Side-chain changes in a minibinder for a plasmid stabilization protein

The target is a plasmid stabilization protein from Cyanophyceae.

Target sequence: MNRYIIAPSANQDLNKIADYFLVVNIEAGEKLFRKFYKKCQQLVQFPKLGRSYSHIKPSLRGLPLDGYIIFYRVINETVEILRIVNGRQDLDALFSEIK

Starting binder sequence: SLEAQARYMQELKDAVELAQQIIAMLRGQLAEKGTVDEELLELLGEVVDDIADYLEESKGFAEQFKEMREELAAAYEEIVAAYEEIRRAAERNR

Structure prediction before any mutation:
Amino acid sequence: MNRYIIAPSANQDLNKIADYFLVVNIEAGEKLFRKFYKKCQQLVQFPKLGRSYSHIKPSLRGLPLDGYIIFYRVINETVEILRIVNGRQDLDALFSEIK
Amino acid sequence: SLEAQARYMQELKDAVELAQQIIAMLRGQLAEKGTVDEELLELLGEVVDDIADYLEESKGFAEQFKEMREELAAAYEEIVAAYEEIRRAAERNR
């Protein structure tokens, strides 16, 4: 496992999270983003670190990040970060639109 | 379905093997340096929690998975003991 990529949908999620923390607490946002990139590096080393969410979508995995979940999949030895969402969202509805 | 249960049991086994790998890494760090990578220790705790959830859910699975579940539950007990031992040693050595 040699790398990760951030899908456009995940980049959009990150932008929304960044905008939120710029209003609420810049320092907390900086900490969250440092944790996010560290977890991405850990996923490259341990691709099965996140729990399986295959009941929602095949090959989907999720890793907690504070009050968020990093949703990803592993394709051809690459970790693809798909979404970063609040853990209270309706996950079935969220992923049905991607399909 | 039986296929879904088999896939779930493989996830449980993978999580157990991952925890054992992380334990070996942390023990090596303690032996070499007397301290541990705190983020790796945190990851171990997360994997331990996942294994516990996997084991609980697997109790409702078909009889053919019973032997595997029992073997992985025994491994889980050893993993928890190792995790607590490493956590205490890391706390003492800070």

All structures and outcomes here are computed predictions, and none has been tested by experiment.

1. Should Q21I be adopted, the target is predicted to be held far more weakly than by the starting design. Binder Q21, on helix 1, only grazes target F46, yet with isoleucine the binder cannot be placed reliably. So light a contact does not explain the loss. The starting design remains the parent, meaning the best design so far.

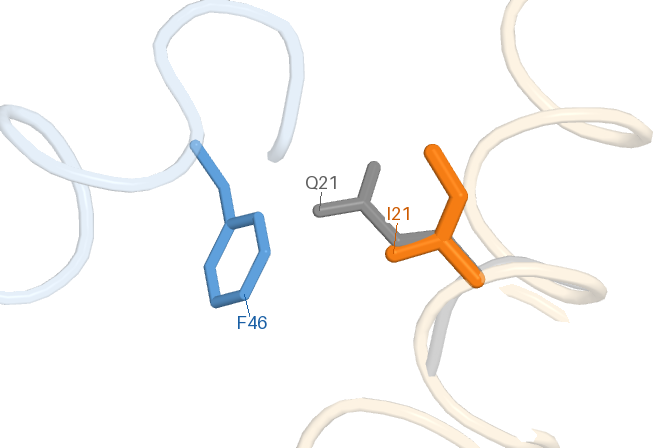
Q21I laid onto the parent's pose near target F46, with the old side chain gray, the new one orange and the target residue blue. The close-ups each come from a single predicted structure, whose polar contacts are dashed; only those that persist from model to model count as bonds in the text.

2. Carrying D14S, E39Y and L40V, the binder forms a predicted interaction far weaker than the parent's. In the parent, binder D14 and E39 form salt bridges with target K48 and K38, and binder L40 rests against target F46. The candidate has no dependable binding geometry. Removing two charges and shortening a hydrophobic side chain could each contribute, and none of the mutations is kept.

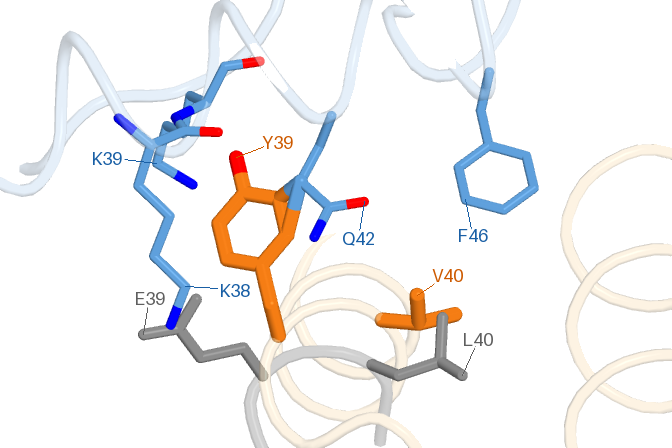
E39Y and L40V with target K38, K39, Q42 and F46.

3. What E11D, Q21M and E46R do to predicted binding is reduce it sharply. The parent's E11 lies against target S52 and pairs with target R61, while its E46 pairs with target K39. No convincing complex emerges for the candidate, which is dropped. Arginine facing a lysine suggests repulsion, although the other two mutations may share the blame.

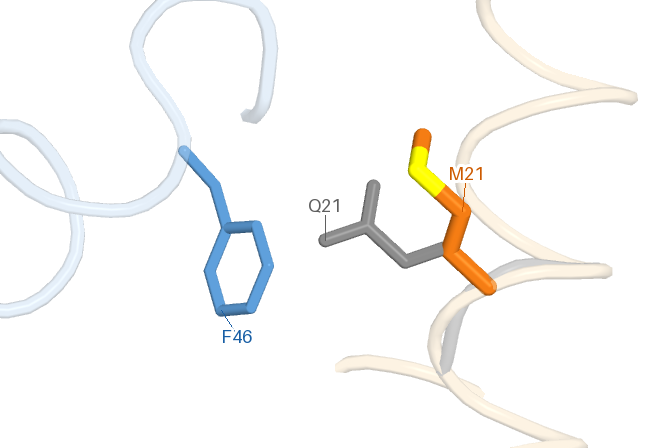
Q21M laid onto the parent's pose, with target F46.

4. The E39D candidate is predicted to bind more strongly than the parent. On helix 2, aspartate keeps both the packing and the salt bridge that glutamate makes with target K38, while binder D14 stops packing against target K48. The contacts show no clear gain, but a shorter side chain may give up less freedom in forming the same ion pair. This candidate becomes the parent.

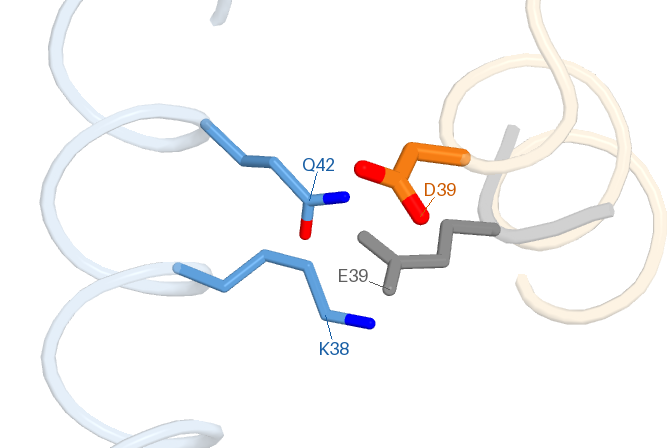
E39D with target K38 and Q42.

5. With E11Y, predicted affinity falls steeply. Binder E11 contacts target S52 and forms a salt bridge with target R61, whereas the tyrosine candidate cannot be positioned with confidence. A bulky, neutral ring probably fits this polar site poorly. The parent keeps E11.

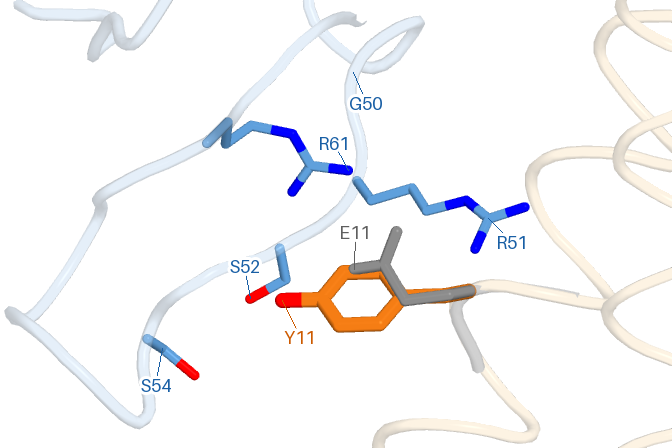
E11Y laid onto the parent's pose, with target R51, S52, S54 and R61.

6. Should D50M and Y54M be adopted, the target is expected to be held more tightly. Binder position 50 trades its salt bridge with target R51 for faint contact with target L49 and R51, and position 54 loses its light touch on R51. That arginine also loses binder D53 as a partner and pairs instead with binder E11. The rearrangement may help, but neither mutation can be credited alone. Both go forward.

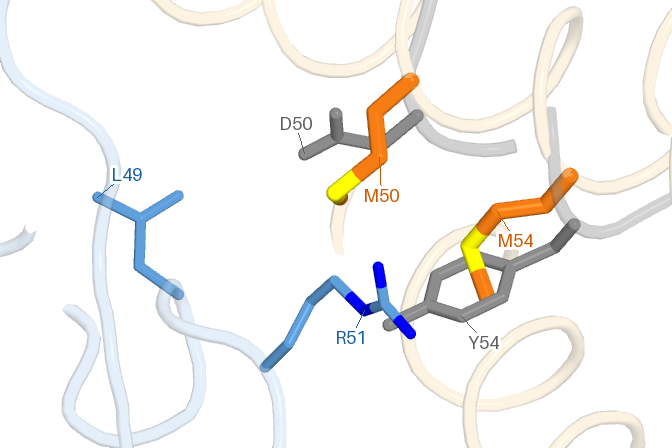
D50M and Y54M with target L49 and R51.

7. Carrying L18T, the binder forms a modelled interaction that roughly matches the parent's. Leucine on helix 1 meets target F46 and L49. The smaller threonine keeps only F46, while binder D14 regains its packing against target K48. A large hydrophobic side chain seems dispensable here, but the parent stays unchanged.

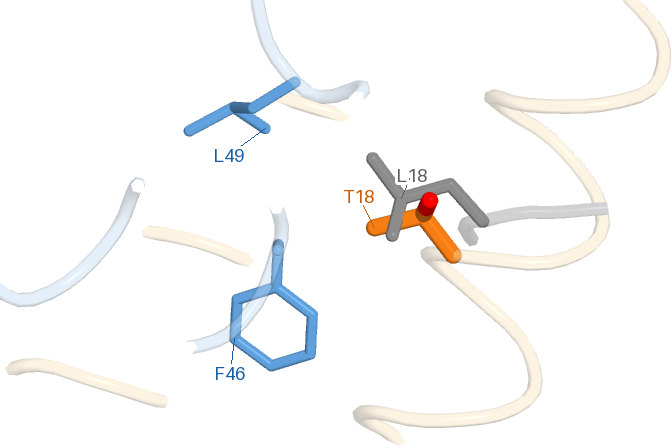
L18T with target F46 and L49.

8. What Q21V does to predicted binding is reduce it. In this parent, Q21 lies against target F46, whereas valine makes no lasting contact with the target. Like isoleucine in candidate 1, valine branches close to the backbone, which may limit its reach and suit the helix less well. Q21 is retained.

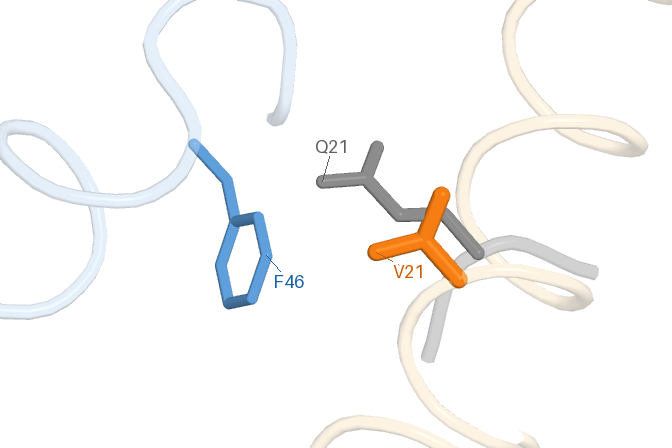
Q21V with target F46.

9. The candidate with L2I, Q20E and M50E is predicted to bind about as strongly as the parent. Binder positions 2 and 20 make no persistent target contact before or after. E50 forms a salt bridge with target R51, which methionine only brushes, so an added ion pair need not bring a net gain. The parent stands.

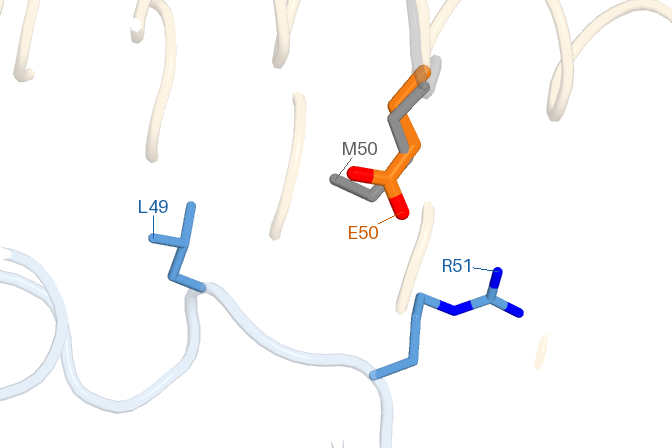
M50E with target L49 and R51.

10. With Y8D and M54Y, computed affinity is essentially maintained. Binder position 8 loses a slight contact with target R51, while the restored Y54 packs against that arginine. Binder E57 now pairs with R51, and binder E11 switches to target R61. Binder M50 settles against target L49, but binder Q21 loses its packing with target F46. Gains and losses apparently cancel, and the candidate is set aside.

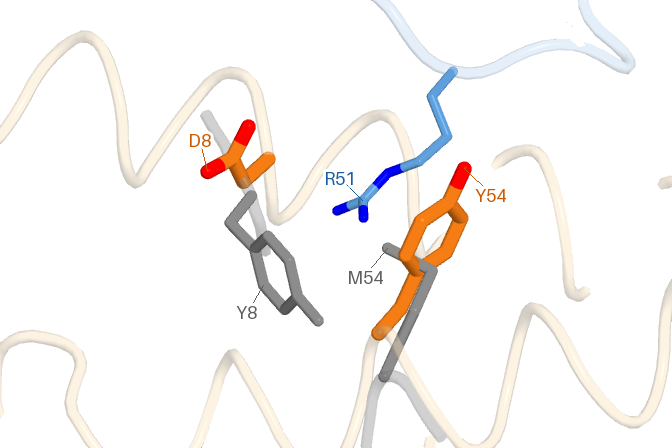
M54Y and Y8D with target R51.

11. Should E11S, L18T and M54Y be adopted, the target is predicted to be held more tightly. Binder S11 gives up glutamate's salt bridge with target R51, packs against it instead, and hydrogen-bonds to the backbone of target S52. Binder T18 keeps target F46 but loses L49, and binder Y54 grazes R51. Elsewhere, binder R7 gains packing with target H55, while binder D14 packs against target K48 and pairs with target R61. A small serine may let helix 1 sit better against this target loop, although E11S is not tested alone. The candidate becomes the parent.

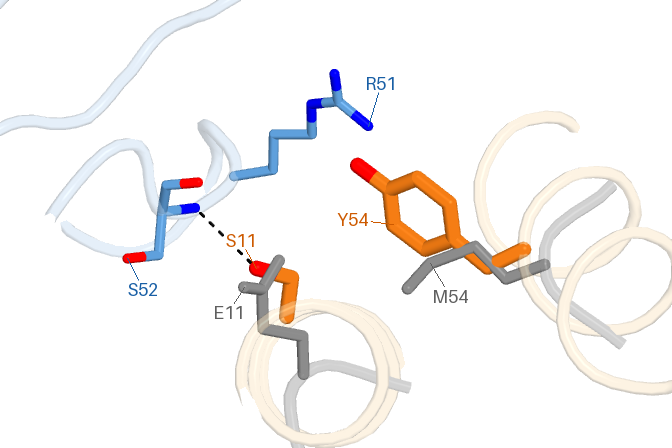
E11S and M54Y with target R51 and S52.

12. Carrying R7V, D14V and L43R, the binder forms a far weaker predicted interaction than the parent does. Valines can supply neither the hydrogen bond from binder R7 to target H55 nor the salt bridge from binder D14 to target R61. L43R puts a charge where leucine nestles against target Q42, F46 and L49. Any of these could explain why no reliable complex is obtained, and the parent is kept.

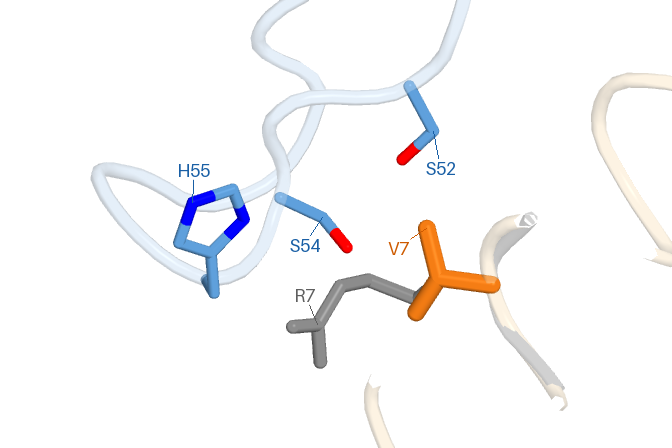
R7V laid onto the parent's pose, with target S52, S54 and H55.

13. What E46P does to modelled binding is reduce it greatly. Binder E46 forms a salt bridge with target K39, while proline holds no stable target contact. Proline also lacks the backbone hydrogen used in helical hydrogen bonding, so distortion of helix 2 may compound the lost charge. E46 stays.

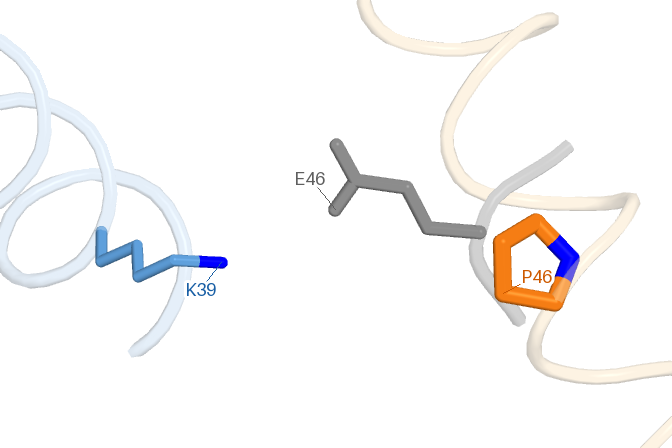
E46P with target K39.

14. The candidate with R7M and E46R is expected to bind far less strongly than the parent. Binder M7 loses arginine's hydrogen bond and packing with target H55 and merely skims target S52 and S54. Binder R46 loses the salt bridge with target K39 and finds no lasting replacement. The effects are not separated, but every candidate lacking E46 has fared badly, suggesting that its charge matters. Neither mutation is kept.

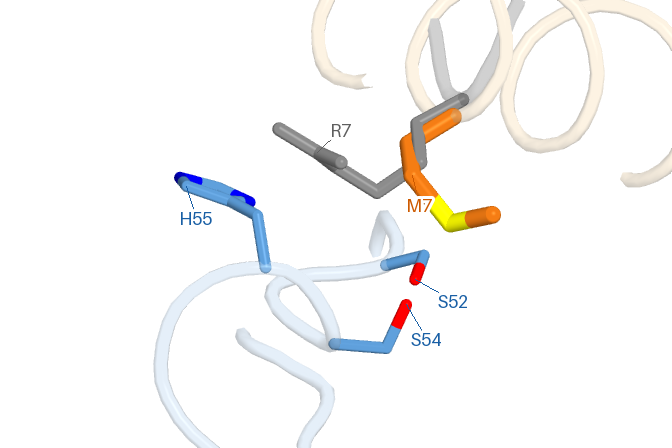
R7M with target S52, S54 and H55.

15. With S11A, Q21Y and M50F, predicted affinity drops sharply. Lacking a hydroxyl, binder A11 loses the hydrogen bond to target S52 and only brushes target R51. Binder Y21 still lies against target F46, while binder F50 loses methionine's faint contact with target L49. The missing hydrogen bond is a plausible cause, but the two new rings may also fit poorly. The parent is retained.

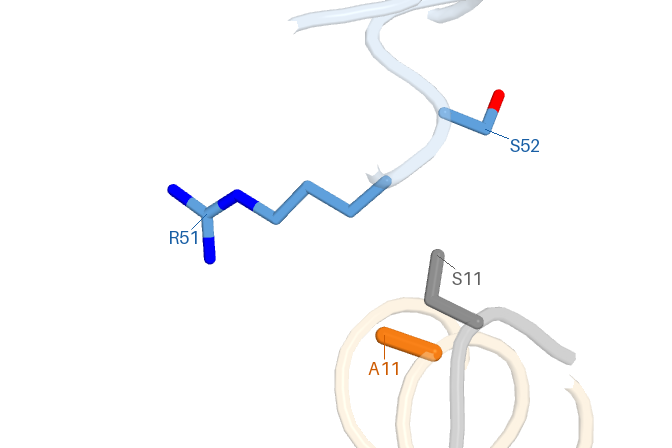
S11A with target R51 and S52.

16. Should I22F, L40K and L43M be adopted, the target is predicted to be held far more weakly. All three parent residues press against target F46, and L43 also meets target Q42 and L49. The candidate's placement is too uncertain to assign contacts. Added bulk and charge probably disrupt this hydrophobic cluster, though no single mutation is isolated, and the parent stands.

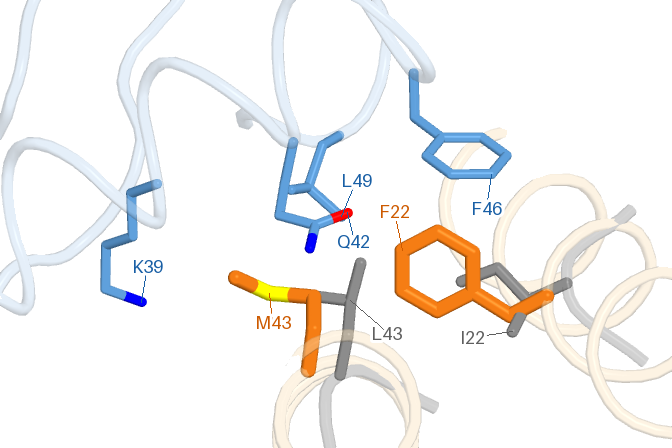
L43M and I22F with target K39, Q42, F46 and L49.

The best design overall is candidate 11. It differs from the start by E11S, L18T, E39D and D50M, with position 54 back to tyrosine. Its interface is modelled with confidence, and its predicted binding is far better than that of the starting design.

Final binder sequence: SLEAQARYMQSLKDAVETAQQIIAMLRGQLAEKGTVDEDLLELLGEVVDMIADYLEESKGFAEQFKEMREELAAAYEEIVAAYEEIRRAAERNR

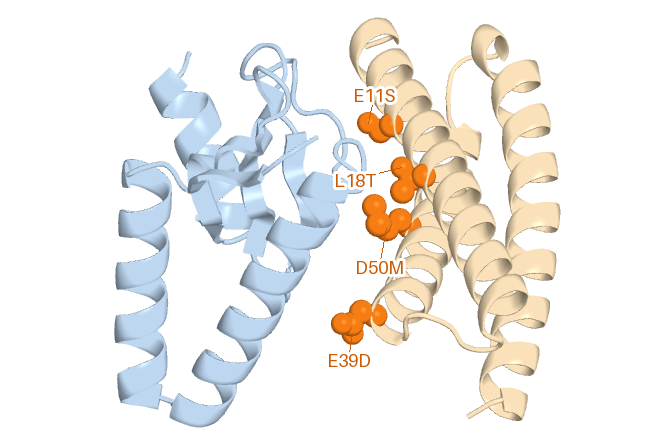
The final complex, with the target pale blue, the binder pale orange and side chains that differ from the start as orange spheres.

The predictions favor a binder that surrounds target F46 with hydrophobic I22, M25, L40 and L43, supported by Q21 and by either threonine or leucine at position 18. Around this patch, they favor acidic side chains facing the target's basic ones: binder D39 with K38, where aspartate outperforms glutamate, binder E46 with K39, and binder D14 with R61. Early in helix 1, the favored design uses a small hydroxyl side chain, S11, to reach the backbone of target S52, and a long polar one, R7, to reach target H55. Binder position 50 appears to need no salt bridge.

The predictions disfavor isoleucine or valine at binder position 21, tyrosine at 11 and proline at 46. On the less certain evidence of combined mutations, they also argue against positive charge at 40, 43 or 46, and against removing the polar groups at 7, 11 and 14.